# Mutating an antibody Fv against a DUF2835 protein

The target is a DUF2835 domain-containing protein from Gammaproteobacteria.

Target sequence: MTQRTSRFSVSLSYDEAKVFYTGSKNRVQVTALDGRSINLPWSALQPFFSTSGVQGRFVITYDGEGKLLSLVRDD

Starting Fv, with heavy (HC) and light (LC) chains each numbered sequentially: VH: QVQLQQWGAGLLKPSETLSLTCAVYGGSLSDHYWSWIRQPPGKGLEWIGEILHGELTNYNPSLKSRVTMSVDTSKNQFSLKVSSVTAADTAVYFCARRRGGRGGFEVWGKGTTVTVSS VL: QSVLTQPPSASGTPGQRVSISCSGSSSNIGGNSVWWYQQLPGTAPKLLIFGFDKRPSGVPDRFSGSKSGTSASLAISGLRSEDEADYYCAAWDVNLAGWVFGTGTKVTVL

In silico complex, binder last:
Amino acid sequence: MTQRTSRFSVSLSYDEAKVFYTGSKNRVQVTALDGRSINLPWSALQPFFSTSGVQGRFVITYDGEGKLLSLVRDD
Amino acid sequence: QVQLQQWGAGLLKPSETLSLTCAVYGGSLSDHYWSWIRQPPGKGLEWIGEILHGELTNYNPSLKSRVTMSVDTSKNQFSLKVSSVTAADTAVYFCARRRGGRGGFEVWGKGTTVTVSS
Amino acid sequence: QSVLTQPPSASGTPGQRVSISCSGSSSNIGGNSVWWYQQLPGTAPKLLIFGFDKRPSGVPDRFSGSKSGTSASLAISGLRSEDEADYYCAAWDVNLAGWVFGTGTKVTVL
């Protein structure tokens, strides 16, 4: 298999998420619903950022090397 | 409905600073990304950057060293400055509003033509 | 800067279907959604499609979008003279941490 799909939840407030803009962090660590650890660049979540922070459930697809292929919100 | 009205100096000499302002009517500056996008004559669109909540800025990496965006909440306006302009900065400049989360650029100003002379 | 590639032009007669491709990469279209903008002559762009296939209120259903892999497509069915405009795709690029636009397609109604 050259592609994998995982689901995870994010609940970051505005103040929690803005540390990524200030340059304190640029990677977001999340735990998938199946227990796997996923490390994302902030820029992958950034389009979902608003004054409510980043909230929701996401579906991520990546290749066998861990390269991000797709990230979409699972509403 | 939200409307954007924009203005600024249209003719500049090389090395000057471009300064544009966009006023927001029928809405608040909070909760949205306030953006600038430019279009050189006969060419496509280029995103310059955006500001969220009057404090968080994100600029196109190719322009970042020359760009500053700011907000004046008392006037409900946001602004763009581009320093050290050259002829390559000649374009129509649009202000726009982008919804956070999943939105695109949903509201646009009418554009301001900026010409940088040789 | 990364640029999404579109054909420079497309044409059709009234009533025909016209499709416009938008070719990107895994860092933009492949990893995210696609937006489409219509720019009538002498005007600002107008949001036409968001989330690769969704229409804002007021956009006719003859405009449709799709996405496959690192490419997206805009289709205009039932082509009308008022559809003569420039069309731009857009996407978020995770490597640039910014918005990128397509090269633009001029649609001509014959």

All structures and binding effects here are computed predictions, not laboratory measurements.

## Candidate 1

On this prediction, HC Y33L + LC G30S + LC A97D would make binding far weaker than in the starting design, our first template. HC Y33 hydrogen-bonds to target Y21 and the F49 backbone, which leucine's side chain cannot do, while both LC positions only graze the target. Losing those bonds may matter, but there is no reliable new structure to check.

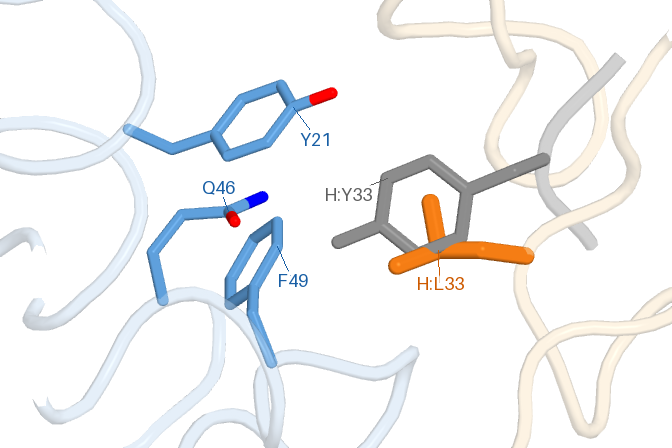
HC Y33L, with the old side chain gray, the new one orange, and target Y21, Q46 and F49 blue. The close-ups each come from a single predicted structure, whose polar contacts are dashed; the text goes by what most predictions agree on, which may be fewer bonds.

## Candidate 2

Modelling places HC D31G + HC H53Q + LC V94L about level with the template, which stays. HC G31 gives up a hydrogen bond to target T51, while HC Q53 keeps target Y14 and adds packing against T51. LC L94 retains its backbone bond to target S43 but loses A44 and L68. Gains and losses may cancel.

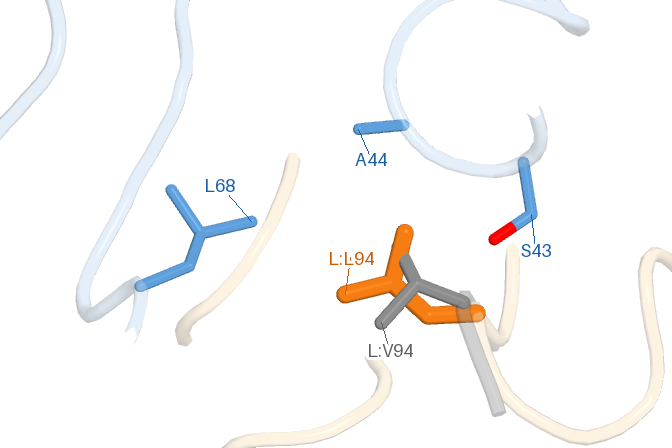
LC V94L beside target S43, A44 and L68.

## Candidate 3

With LC G51Q + LC V94L applied, predicted binding is roughly maintained, and the template stays. LC Q51 just reaches target F48, where glycine made no lasting contact. LC L94 holds target S43 and A44 but loses L68, so the larger side chains appear to add little.

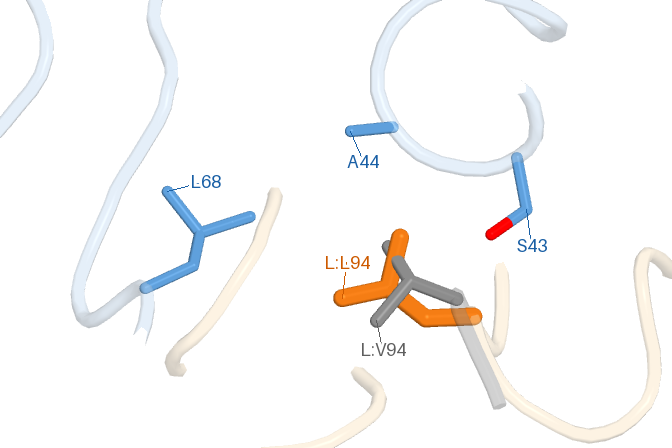
LC V94L with target S43, A44 and L68.

## Candidate 4

LC G31W + LC W92Y is predicted to weaken binding. In the template, LC G31 bonds backbone to backbone with target L71, and LC W92 lies against target Q46 and P47 while hydrogen-bonding to the S43 backbone. Tyrosine may not reproduce that geometry, but the new complex is too uncertain to blame either mutation.

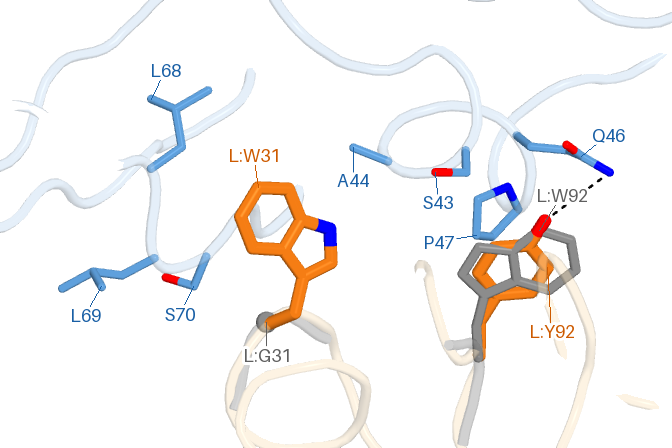
LC G31W + LC W92Y near target S43, Q46, P47 and L68.

## Candidate 5

The calculation puts HC T57V + HC G101L + LC W92Y far below the template. HC T57 only brushes target Y21, but HC G101 makes backbone bonds to target P47 and F49, possibly in a shape that leucine tolerates poorly. The LC tryptophan is also replaced again. No dependable structure emerges to separate these effects.

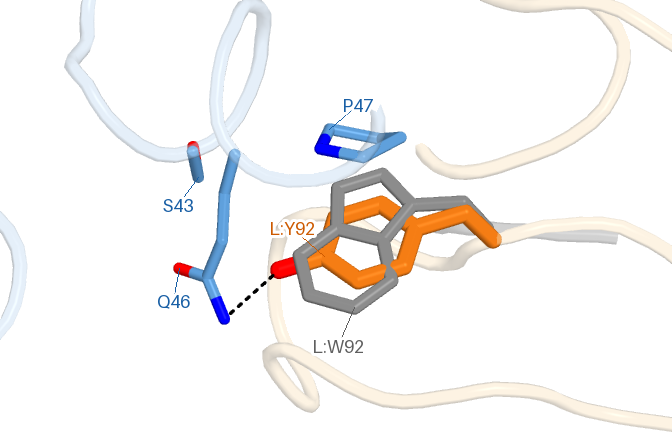
LC W92Y beside target S43, Q46 and P47.

## Candidate 6

With HC H53N + LC N32F, binding is expected to be enhanced, and this becomes the template. LC N32 hardly reached target P47, whereas phenylalanine settles against A44, P47 and L68, a nonpolar patch suited to an aromatic ring. HC N53 keeps histidine's packing against target Y14, adds a hydrogen bond to it and reaches T51. Either mutation could supply the gain.

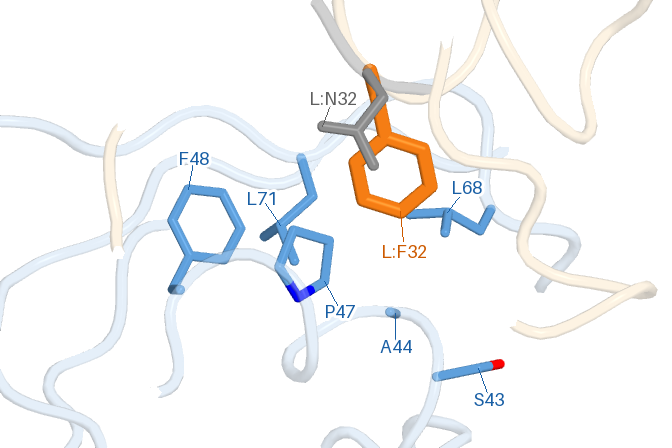
LC N32F among target A44, P47, F48, L68 and L71.

## Candidate 7

On this prediction, HC Y33A + LC G31N + LC A97R would make binding weaker. HC A33 loses tyrosine's hold on target F49, LC N31 loses glycine's backbone bonds to target L69 and L71, and LC R97 only skims the surface. The binder shifts and finds other hydrogen bonds, apparently without making up the loss.

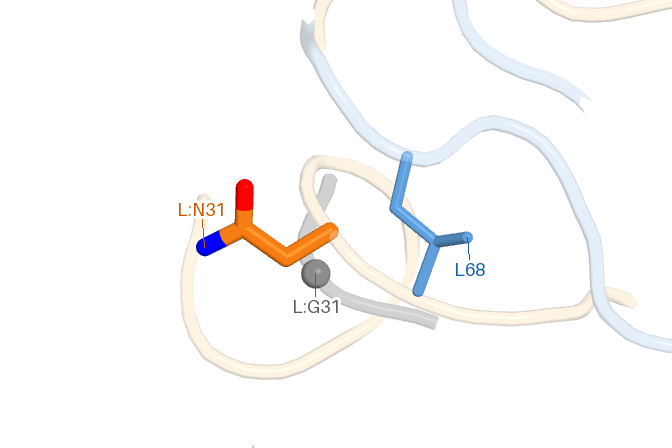
LC G31N near target L68, with the old binder overlaid on the new pose.

## Candidate 8

Modelling ranks LC G31A + LC G51R + LC V94L above the template, so all three carry forward. LC A31 adds a methyl group against target L68 and keeps the backbone bond to L71. LC L94 now covers target P41, S43, A44 and L68, while LC R51 has no persistent contact here. Extra nonpolar packing plausibly helps, although both earlier candidates with LC V94L were neutral.

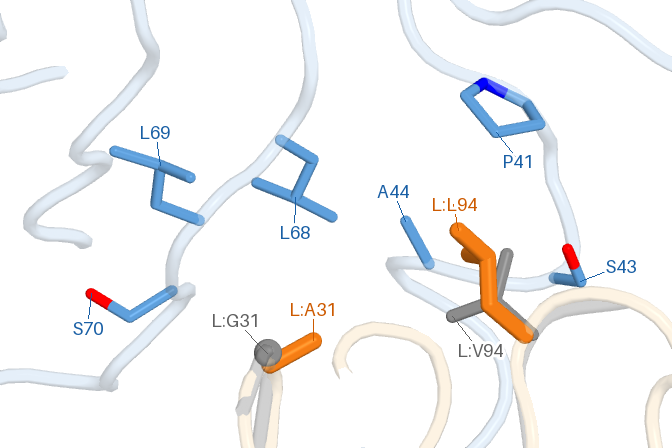
LC V94L + LC G31A near target P41, S43, A44 and L68.

## Candidate 9

With HC N58I + LC F32T applied, predicted binding is greatly reduced. HC I58 gains packing against target Y21 and Q46, but LC T32 abandons target A44 and P47 and merely grazes L71. Threonine is probably too small to cover the patch that phenylalanine occupied.

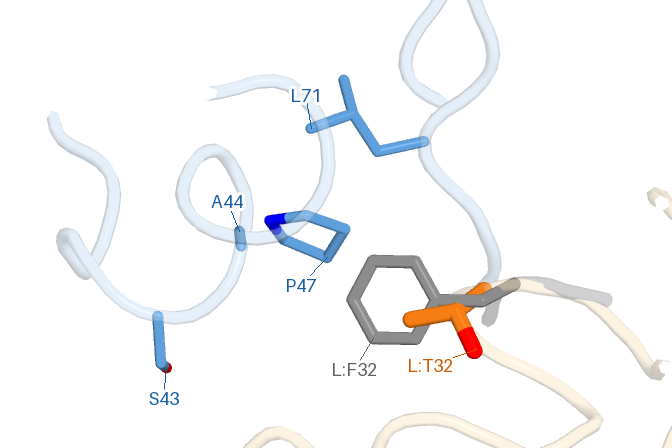
LC F32T with target S43, A44, P47 and L71.

## Candidate 10

HC D31G + HC E106D is predicted to strengthen binding and becomes the template. HC G31 loses the hydrogen bond to target T51, and HC position 106 has no stable contact before or after. Elsewhere, LC F32 gains target F48, while HC Y33 loses packing against target F49. These contacts do not clearly explain the improvement.

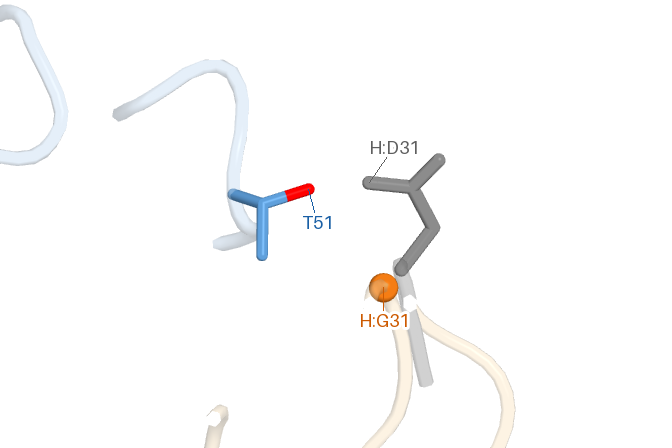
HC D31G beside target T51.

## Candidate 11

The calculation places HC T57S + LC W92V far below the template. HC position 57 stays at the fringe of target Y21. LC V92 keeps target P47 but loses Q46 packing and the S43 backbone bond. Valine has neither tryptophan's broad ring nor its hydrogen-bond donor, making it the likelier cause.

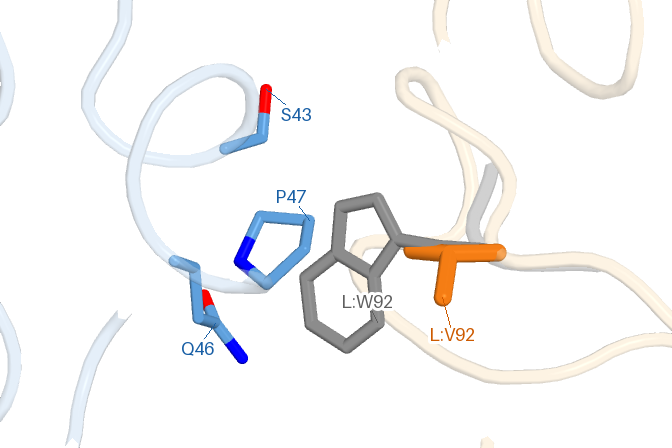
LC W92V with target S43, Q46 and P47.

## Candidate 12

With HC N53Y + HC R98E + HC R102L, expected binding falls sharply. HC Y53 extends its reach from target Y14 and T51 to include F49 and S50. HC E98 loses a glancing contact with target P47, and HC L102 moves from target F48 to P47. Packing is lost elsewhere on both chains, perhaps because the added bulk or altered charge disturbs the fit.

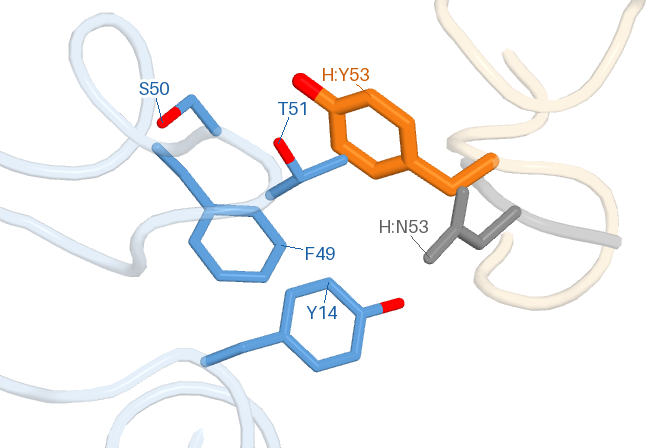
HC N53Y among target Y14, F49, S50 and T51.

## Candidate 13

On this prediction, HC N53M + LC W92S would make binding much weaker. HC M53 keeps target Y14 and T51, although neighbouring HC L52 and E55 stop packing against that tyrosine. LC S92, like valine, retains only target P47, again suggesting that a small residue cannot replace tryptophan.

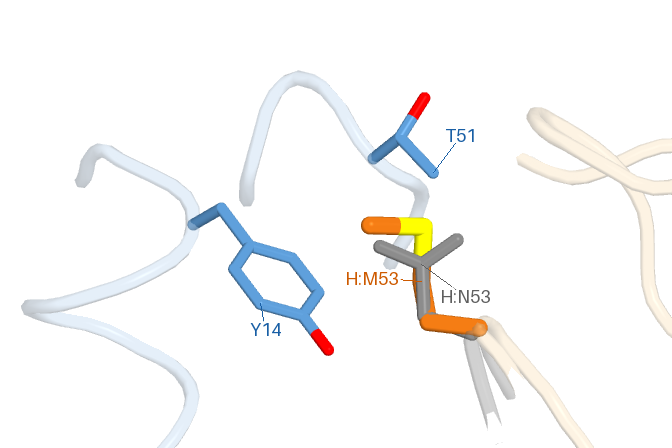
HC N53M beside target Y14 and T51.

## Candidate 14

Modelling puts HC Y33V + HC T57I + LC A31W far below the template. HC V33 loses the bond to the target F49 backbone, and HC I57 remains peripheral. LC W31 keeps its backbone bonds and spreads over target A44, I60 and L68 through L71, but LC F32 and L94 lose packing. Its new contacts may come at its neighbours' expense.

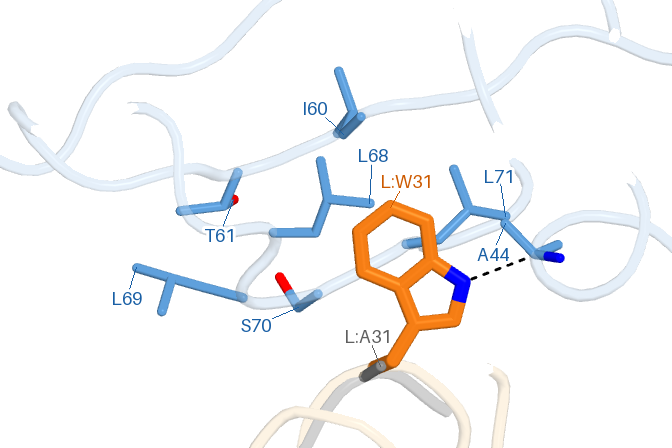
LC A31W among target A44, I60 and L68 through L71.

## Candidate 15

With HC L56Y + HC R98F applied, computed binding drops steeply. HC L56 nestles among target Y14, K18, Y21 and F49. Tyrosine keeps only the last two and hydrogen-bonds to target Q46, suggesting a poorer fit for the longer, polar-tipped ring. HC F98 also loses arginine's slight contact with target P47.

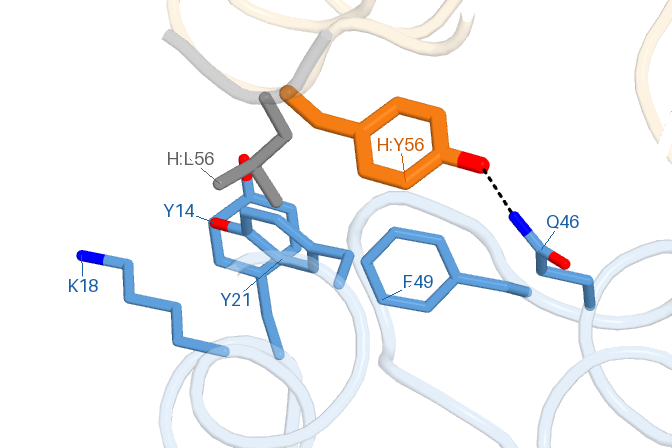
HC L56Y with target Y14, K18, Y21, Q46 and F49.

## Candidate 16

HC N53Q + HC R98Q is predicted to make binding far weaker. HC N53 rests against target Y14 and T51, and HC R98 scarcely meets target P47, but their replacements cannot be placed reliably. HC Q53 was tolerated in candidate 2, whereas every candidate replacing HC R98 fares badly. The arginine may support its loop, though it is never changed alone.

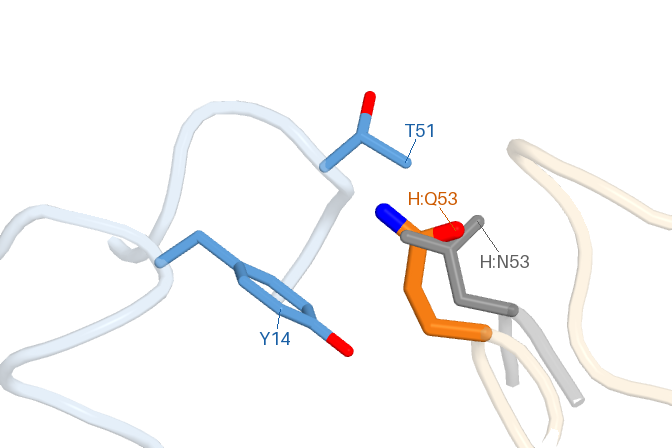
HC N53Q beside target Y14 and T51.

## What this target wants

The best design is candidate 10, predicted to bind far better than the start. It carries HC D31G + HC H53N + HC E106D + LC G31A + LC N32F + LC G51R + LC V94L.

Final sequence: VH: QVQLQQWGAGLLKPSETLSLTCAVYGGSLSGHYWSWIRQPPGKGLEWIGEILNGELTNYNPSLKSRVTMSVDTSKNQFSLKVSSVTAADTAVYFCARRRGGRGGFDVWGKGTTVTVSS VL: QSVLTQPPSASGTPGQRVSISCSGSSSNIGAFSVWWYQQLPGTAPKLLIFRFDKRPSGVPDRFSGSKSGTSASLAISGLRSEDEADYYCAAWDLNLAGWVFGTGTKVTVL

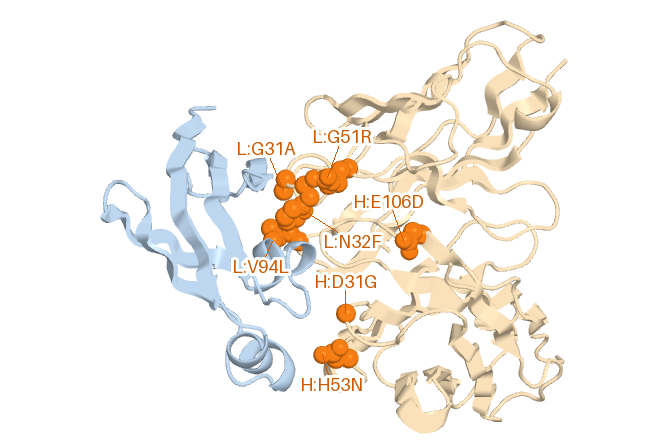
The final complex, with the target pale blue, the binder pale orange and mutated side chains as orange spheres.

On the light chain, the predictions favor nonpolar cover for target P41, A44, P47, F48, L68 and L71, supplied by aromatic LC F32 and aliphatic LC L94. LC position 31 suits a small residue whose backbone pairs with target L69 and L71. LC W92 combines broad packing with a bond to the target S43 backbone, and in the final model LC R51 forms a salt bridge with target D75.

On the heavy chain, they favor HC Y33 bonding to the target F49 backbone, with HC L52, N53 and L56 fitted around target Y14. Acidic HC E55 pairs with target K18, and HC R102 rests against target F48.

They disfavor replacing HC Y33, HC R98 or LC W92, shrinking LC F32, or putting large rings at LC 31 or HC 56. Because these mutations all come in combinations, each preference is an inference, but added contacts repeatedly fail to pay when established ones are lost.